User: The target is a bacterial ABC transporter domain-containing protein.

Target sequence: MLEVKDINVYYGNIHALKDVSFNVNDGEIVALIGANGAGKSTTLKTVSGLLRSRTGDIVFNGKSIAHTEPYKLVSEGLAHVPEGRRIFLQMTVLENLEMGAYTQKDGIKEGIDDIFRRFPRLKHRKNQIAGTLSGGEQQMLAMGRAMMSHPKLLMLDEPSMGLAPILVQQIFDIIKELHAAGTTILLVEQNAEMALAIADRAYVCESGRIVLSGTGAELAASDQIKRAYLGG

Starting nanobody, numbered sequentially along the chain: QLQLVESGGGLVQPGGSLRLSCAASGFTFSPYWMAWVRQPHGKGLEYIATINNDGSNTYYSDSVKGRFTISRDNAKNTLYLQMNSLKPEDTAMYYCARLDFSPGIPRMYKGQGTQVTVSS

A model of the two together, with the target as the first chain:
């Protein structure tokens, strides 16, 4: 599905990603964990073409996307849910969802009905201005909008951040449902315990480098990871 | 270089009509959703109409529904707004906007605007 090969990313003179390599296989949940500032969001932005690597390559389904324009990536099956619940705040729930289908020729109504089955709270608010939603509802809308493109790879940047525990569980349940339906997932999370619990494989990012990798279970059992990220 | 140039604004009496145009250049027009937004003096932006890439779906705010019609001509790279039954509360700067969130981050690119004034 995705292969990231020795990418190096700079913000001016700051070397933010340092020879970062990882892969995501078809049908996997792969987690990228680490502290804030470790390079997690920078990695997703680079895969999405919002940042460019100076060196290395990014291969998506056998094709280099290192120089692909971001708007073309959605047509190729890549979706990215950024941190911060980035939605069109002055537009309705329904309009936000329909805009997520901009690459689709038909089946938009059926896609919206599927989103409303997964997120019934959004259905009840379909004509409501998105900026008046709660933070949890805005996060659900951002995820639903991304799903409207029927992605092969769904990249999620801290989707549970700042949410109450019940809403965190609902977000993780949706991630598991999407995975069970065949969606490949790259999950960036600060909540390492929950991310490792659902991940097939994980990578640990520190100071712009990949420092560990393994199955979710192997990393959850690691004394190093327990002390650094799991509280114990 | 992306450019959106609005025209067709002016002074009109209540109950009158205007047609706004927006000429787009510097990007491929047809794949993008487009919108008209307005800003009354001293107030925030209001989304008033949106249109999808091929014009098959349109959306209107309640304040203009039934009076305004958004349309597009992808062969001419032009967006239109037909405004009928104009009211004094429609007085605002009107902006053409390209909507973009590919991938993931929603962005709006608007032009410089054209003034519409509805006054007796």
């Amino acid at each position: 599905m995705l292969e990231v090969k020795d990418i190096n990313v700079y913000y001016g003179n700051i070397h933010a990603l340092k020879d970062v390599s990882f892969n995501v296989n078809d049908g996997e949940i792969v987690a990228l964990i680490g502290a804030n500032g470790a390079g997690k969001s920078t990695t997703l932005k680079t895969v999405s073409g919002l940042l460019r690597s100076r060196t290395g390559d990014i291969v998506f389904n056998g094709k280099s996307i290192a120089h692909t324009e971001p708007y073309k990536l959605v047509s190729e099956g890549l979706a990215h849910v950024p941190e911060g619940r980035r939605i069109f705040l002055q537009m309705t729930v329904l309009e936000n969802l329909e805009m997520g289908a901009y690459t689709q020729k038909d089946g938009i109504k059926e896609g919206i009905d599927d989103i409303f089955r997964r997120f019934p709270r959004l259905k009840h608010r379909k004509n409501q201005i998105a900026g008046t939603l709660s933070g949890g509802e805005q996060q659900m809308l951002a995820m639903g909008r991304a799903m409207m493109s029927h992605p092969k790879l769904l990249m999620l940047d801290e989707p549970s951040m700042g949410l109450a525990p019940i809403l965190v569980q609902q977000i993780f349940d949706i991630i598991k449902e999407l995975h069970a339906a065949g969606t490949t997932i790259l999950l960036v999370e600060q909540n390492a315990e929950m991310a490792l619990a659902i991940a097939d494989r994980a990578y640990v990012c520190e100071s712009g480098r990949i420092v560990l990798s393994g199955t979710g279970a192997e990393l959850a059992a690691s004394d190093q990871i327990k002390r650094a990220y799991l509280g114990g | 270089q992306l450019q959106l140039v609005e025209s067709g604004g002016g002074l009109v009496q209540p109950g009158g009509s205007l047609r706004l145009s927006c000429a787009a250049s510097g990007f491929t027009f047809s794949p993008y959703w487009m919108a008209w937004v307005r800003q009354p003096h001293g107030k925030g932006l209001e989304y008033i109409a949106t249109i999808n890439n091929d014009g098959s779906n349109t959306y209107y705010s309640d304040s203009v529904k039934g009076r305004f019609t958004i349309s597009r001509d992808n062969a001419k790279n032009t967006l239109y707004l037909q405004m009928n039954s104009l009211k004094p509360e429609d007085t605002a700067m009107y902006y053409c906007a390209r909507l973009d969130f590919s991938p993931g981050i929603p962005r709006m690119y608007k032009g410089q605007g054209t003034q519409v004034t509805v006054s007796s």

All structures and binding effects here are computed, with no experimental test.

The first design changes binder phenylalanine 101 to tyrosine and proline 103 to glycine. How does it fare?

Model: Phe101 lies against target Phe88, Met99, Gly100 and Tyr102, and Pro103 against target Ser48, Pro70 and Val74. The pair ranks higher than the start and becomes the working design. Tyr101 keeps those neighbors and adds target Arg145, while Gly103 trades proline's contacts for a backbone hydrogen bond to target His80. Glycine's flexibility may allow that bond, but neither substitution can be credited alone.

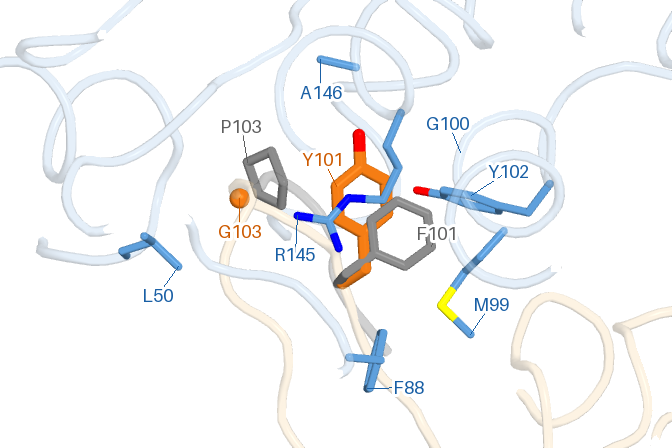
Phenylalanine 101 to tyrosine and proline 103 to glycine, with old side chains gray, new ones orange, and target residues including Phe88, Met99 and Arg145 blue. Each close-up shows one of several predicted models, with close polar atoms joined by dashes; the discussion ignores those that don't recur across predictions.

User: What about binder proline 106 to tyrosine?

Model: Pro106 rests on target loop residues Arg86, Ile87 and Phe88. This design scores far below the working design. It yields no reliable binding arrangement, so new contacts are unknown. Proline's compact, rigid ring may hold a loop shape that tyrosine cannot.

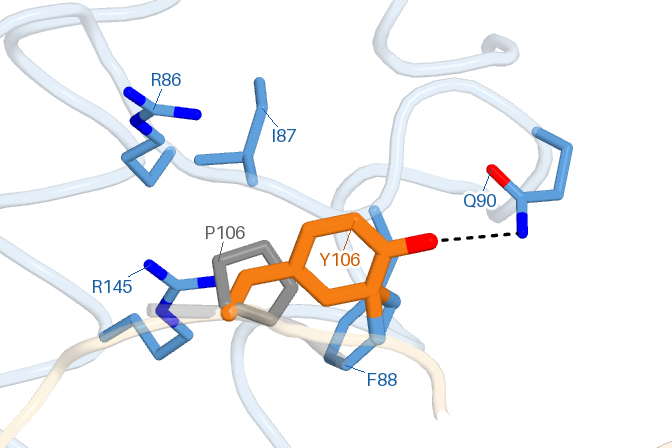
Proline 106 to tyrosine, with target Arg86, Ile87 and Phe88.

User: And binder tyrosine 101 to leucine together with proline 106 to tryptophan?

Model: Tyr101 touches target Phe88, Met99, Gly100, Tyr102 and Arg145, while Pro106 meets target Arg86 through Phe88. The combination ranks far lower and is dropped. Again the binder cannot be placed with confidence. Another bulky replacement for proline is the likely cause, though this design cannot separate the substitutions.

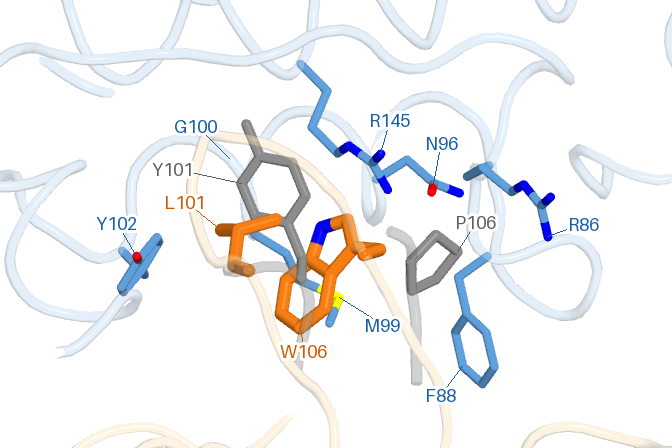
Tyrosine 101 to leucine and proline 106 to tryptophan, with target Arg86, Phe88 and Met99.

User: What does tyrosine 101 to leucine do alone?

Model: Starting from the same tyrosine contacts, it is computed to be favorable and joins the working design. Leu101 keeps target Phe88, Met99 and Arg145 but leaves Gly100 and Tyr102, and binder Ser102 loses target Tyr71. A smaller hydrophobic side chain may fit this patch more comfortably. The result also points to Trp106 as the previous design's problem.

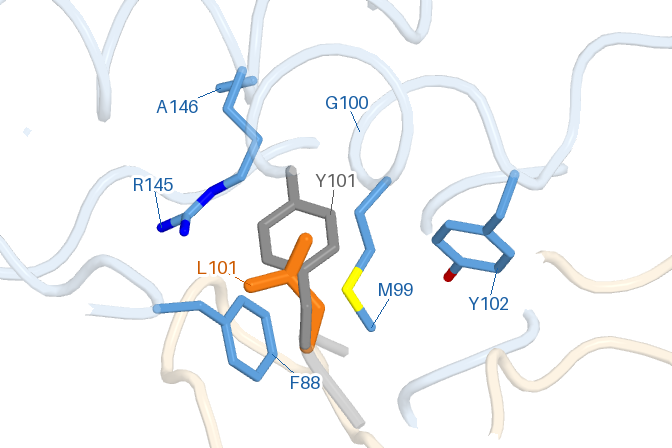
Tyrosine 101 to leucine, with target Phe88, Met99 and Arg145.

User: How does binder proline 31 to asparagine compare?

Model: Pro31 sits against Tyr71 on a target helix. The design ranks better, so Asn31 is carried forward. It retains that contact and adds a hydrogen bond to the same tyrosine, which binder Tyr32 stops touching. The amide probably helps by offering a polar partner that proline's ring lacks.

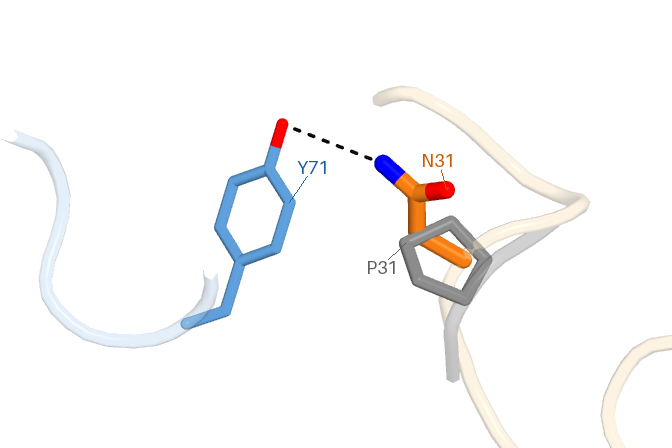
Proline 31 to asparagine, with target Tyr71.

User: What happens with binder threonine 50 to arginine plus leucine 101 to isoleucine?

Model: Thr50 hydrogen-bonds to target Glu95, and Leu101 now touches target Met99 and Arg145. Together the substitutions are computed to be strongly unfavorable, and neither is kept. Arg50 exchanges the hydrogen bond for a salt bridge to target Glu98, Ile101 shifts to target Phe88 and Tyr102, and binder Tyr47 loses target Gln90. Either arginine's bulk or isoleucine's branching near the backbone could be responsible.

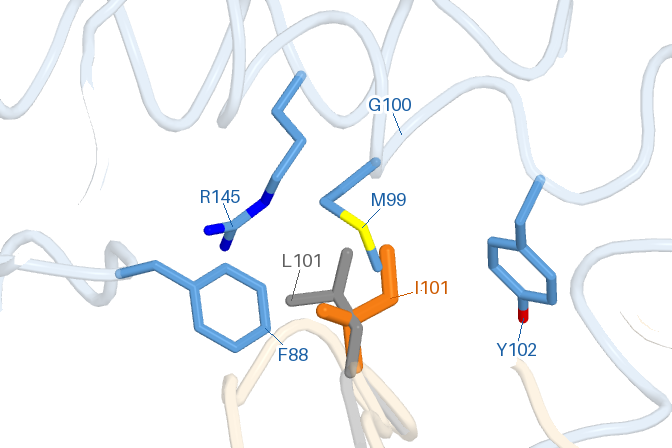
Leucine 101 to isoleucine, with target Phe88, Met99 and Tyr102.

User: And binder tyrosine 59 to methionine?

Model: Tyr59 lies along target helix residues Glu95 and Glu98, hydrogen-bonding to the latter. Methionine scores below the working design. It still touches Glu98, but its side chain cannot donate a hydrogen bond, which may explain the decline.

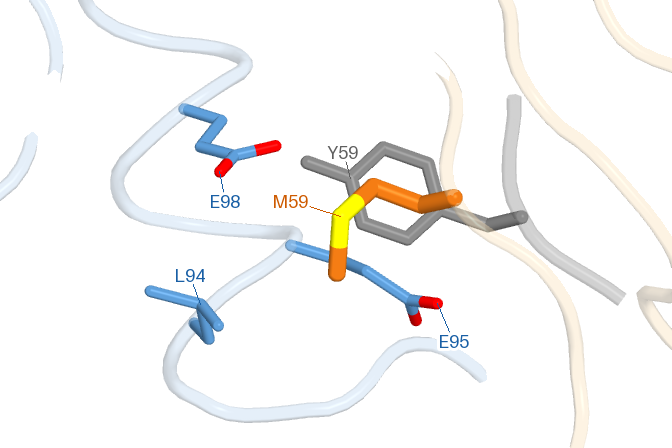
Tyrosine 59 to methionine, with target Leu94, Glu95 and Glu98.

User: What about binder leucine 101 to tryptophan?

Model: Leu101 contacts target Met99 and Arg145. The design ranks far worse, so leucine stays. Trp101 keeps both partners and adds target Phe88 and Gly100, while binder Ile105 loses target Pro82. The large ring may gain its contacts by displacing the rest of the binder loop.

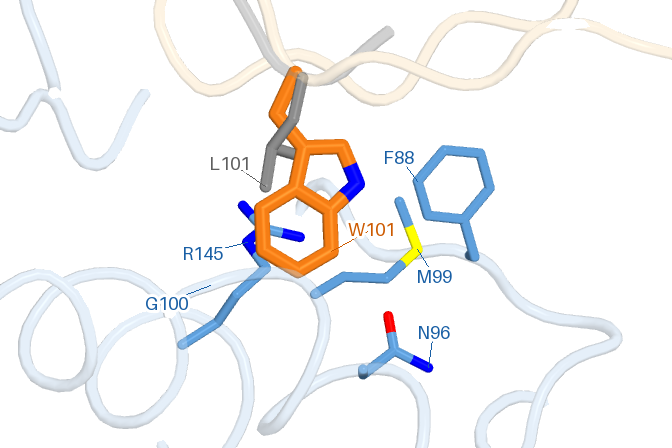
Leucine 101 to tryptophan, with target Phe88, Met99, Gly100 and Arg145.

User: How does binder tryptophan 33 to valine fare?

Model: Trp33 covers target helix residues Glu98 and Met99. Valine ranks lower and is set aside. It touches target Met99 and Tyr102 but misses Glu98. Hydrogen bonds also vanish from binder Asn53 to the target Tyr102 backbone and from binder Tyr59 to target Glu98, suggesting that the broad ring helps position its neighbors.

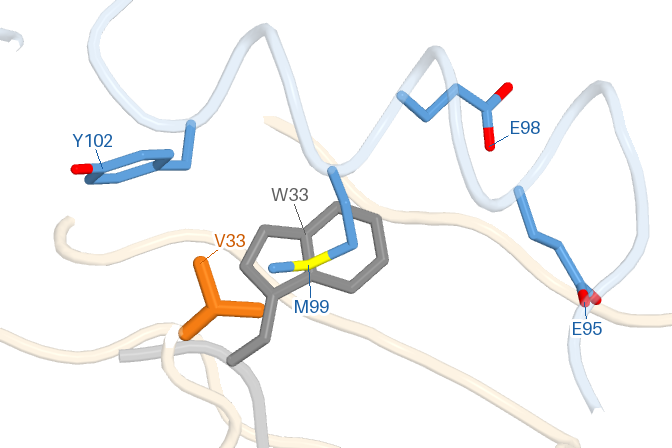
Tryptophan 33 to valine, with target Glu98, Met99 and Tyr102.

User: And binder leucine 99 to asparagine?

Model: Leu99 nestles against target Phe88 and Met91. This substitution scores far below the working design. Asn99 touches target Phe88 and Met99, binder Leu101 swaps target Met99 for Phe88, and binder Asn53 and Tyr59 lose their hydrogen bonds. Burying a polar amide among these hydrophobic residues is probably costly.

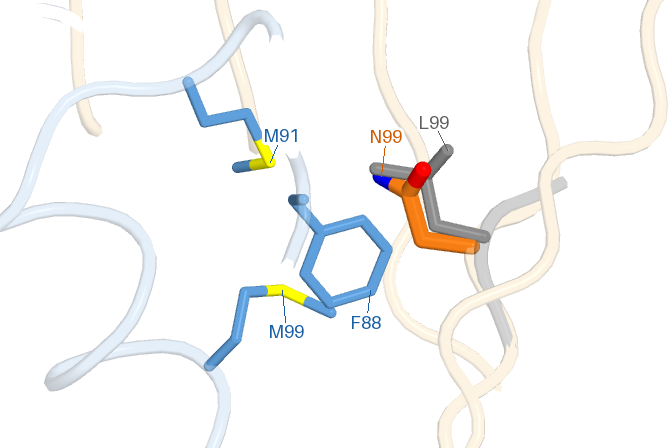
Leucine 99 to asparagine, with target Phe88, Met91 and Met99.

User: What about binder leucine 99 to valine?

Model: The comparison is again with leucine on target Phe88 and Met91. Valine is computed to be unfavorable, though less so than asparagine, and leucine remains. Val99 touches target Phe88 and Met99 and loses Met91. It preserves the hydrophobic character but may be too short to fill the space.

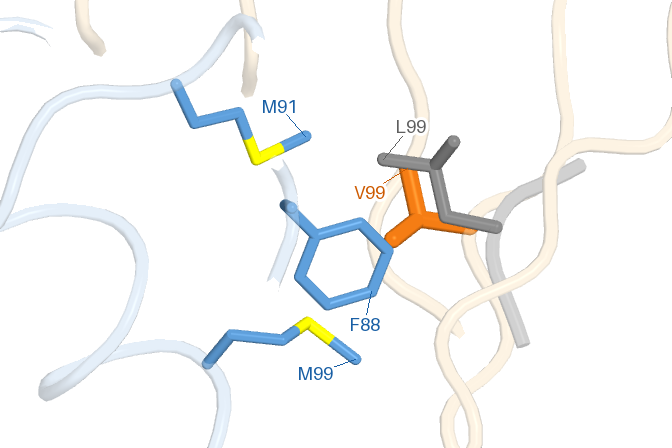
Leucine 99 to valine, with target Phe88, Met91 and Met99.

User: How does binder tryptophan 33 to isoleucine compare?

Model: Trp33 spans target Glu98 and Met99. Isoleucine ranks far lower, leaving the working design unchanged. It reaches only target Tyr102, binder Asn53 and Tyr59 lose their hydrogen bonds, and Tyr59 also leaves target Glu95. Losing target Met99, which valine retains, may contribute to the steeper fall.

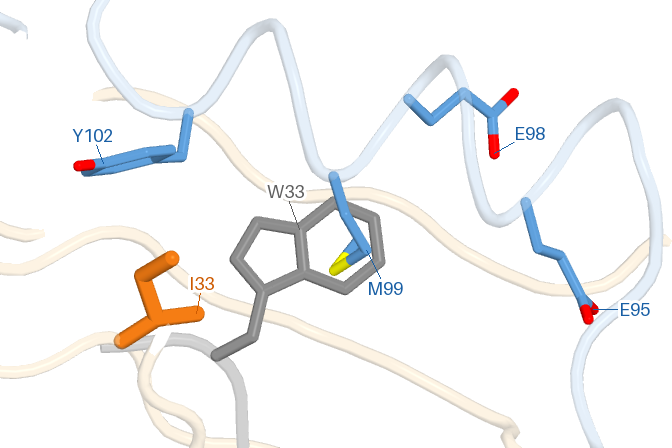
Tryptophan 33 to isoleucine, with target Glu98, Met99 and Tyr102.

User: And binder serine 102 to valine?

Model: Ser102 touches target Pro70. Valine scores above serine and enters the working design. It keeps Pro70 and adds target Leu50, nonpolar partners that plausibly suit methyl groups better than a hydroxyl. Elsewhere, binder Tyr32 gains target Tyr71 and Tyr102, and the binder Tyr47 backbone hydrogen-bonds to target Gln90.

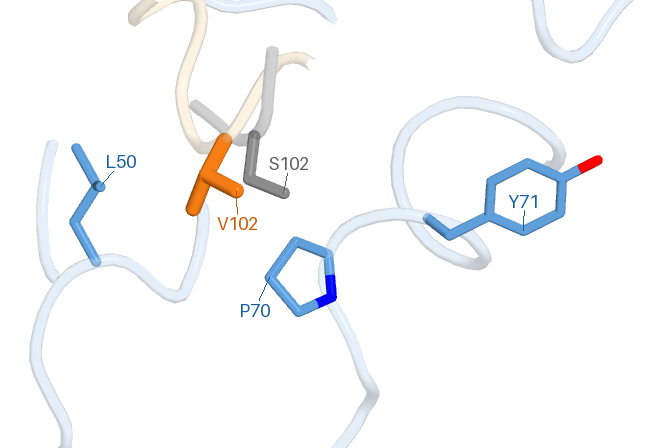
Serine 102 to valine, with target Leu50, Pro70 and Tyr71.

User: What happens with binder tyrosine 59 to arginine?

Model: Tyr59 rests on target Glu95 and hydrogen-bonds to target Glu98. The design ranks far worse and is not kept. Arg59 forms a salt bridge with Glu98 but leaves Glu95. Binder Tyr32 also loses its contacts, and binder Leu45 its backbone hydrogen bond to target Gln90. Charge pairing apparently cannot replace the fit of tyrosine's ring and hydroxyl.

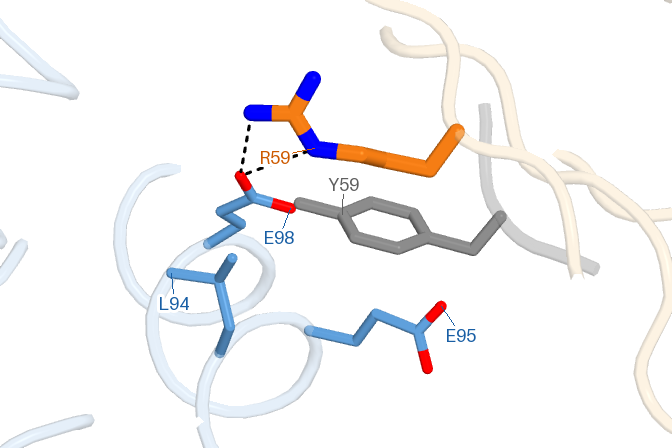
Tyrosine 59 to arginine, with target Leu94, Glu95 and Glu98.

User: Which design ranks highest overall?

Model: The one carrying binder Asn31, Leu101, Val102 and Gly103, which scores far above the start and has a confidently predicted interface.

Its sequence: QLQLVESGGGLVQPGGSLRLSCAASGFTFSNYWMAWVRQPHGKGLEYIATINNDGSNTYYSDSVKGRFTISRDNAKNTLYLQMNSLKPEDTAMYYCARLDLVGGIPRMYKGQGTQVTVSS

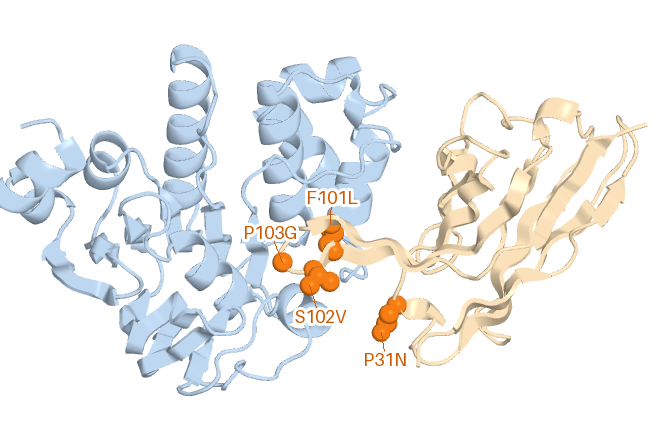
The whole final complex, with the target pale blue, the binder pale orange and side chains that differ from the start as orange spheres.

User: What does this target want from a binder?

Model: The predictions favor medium-sized hydrophobic side chains around target Phe88, with leucine at binder positions 99 and 101. Along the target helix bearing Glu95, Glu98 and Met99, they favor a broad tryptophan at binder position 33 and a hydrogen-bonding tyrosine at 59.

They also prefer an amide at binder position 31 beside target Tyr71, a small nonpolar residue at 102 against target Leu50 and Pro70, and proline at 106 against target Arg86 through Phe88. Binder Gly103 supplies a backbone hydrogen bond to target His80, although its separate benefit is unknown.

On the binder, the predictions disfavor large aromatics at 106, tryptophan at 101, shorter or polar residues at 99, small branched residues at 33, and methionine or arginine at 59. An added contact or salt bridge does not by itself improve predicted binding, so each is best judged alongside what its neighbors lose.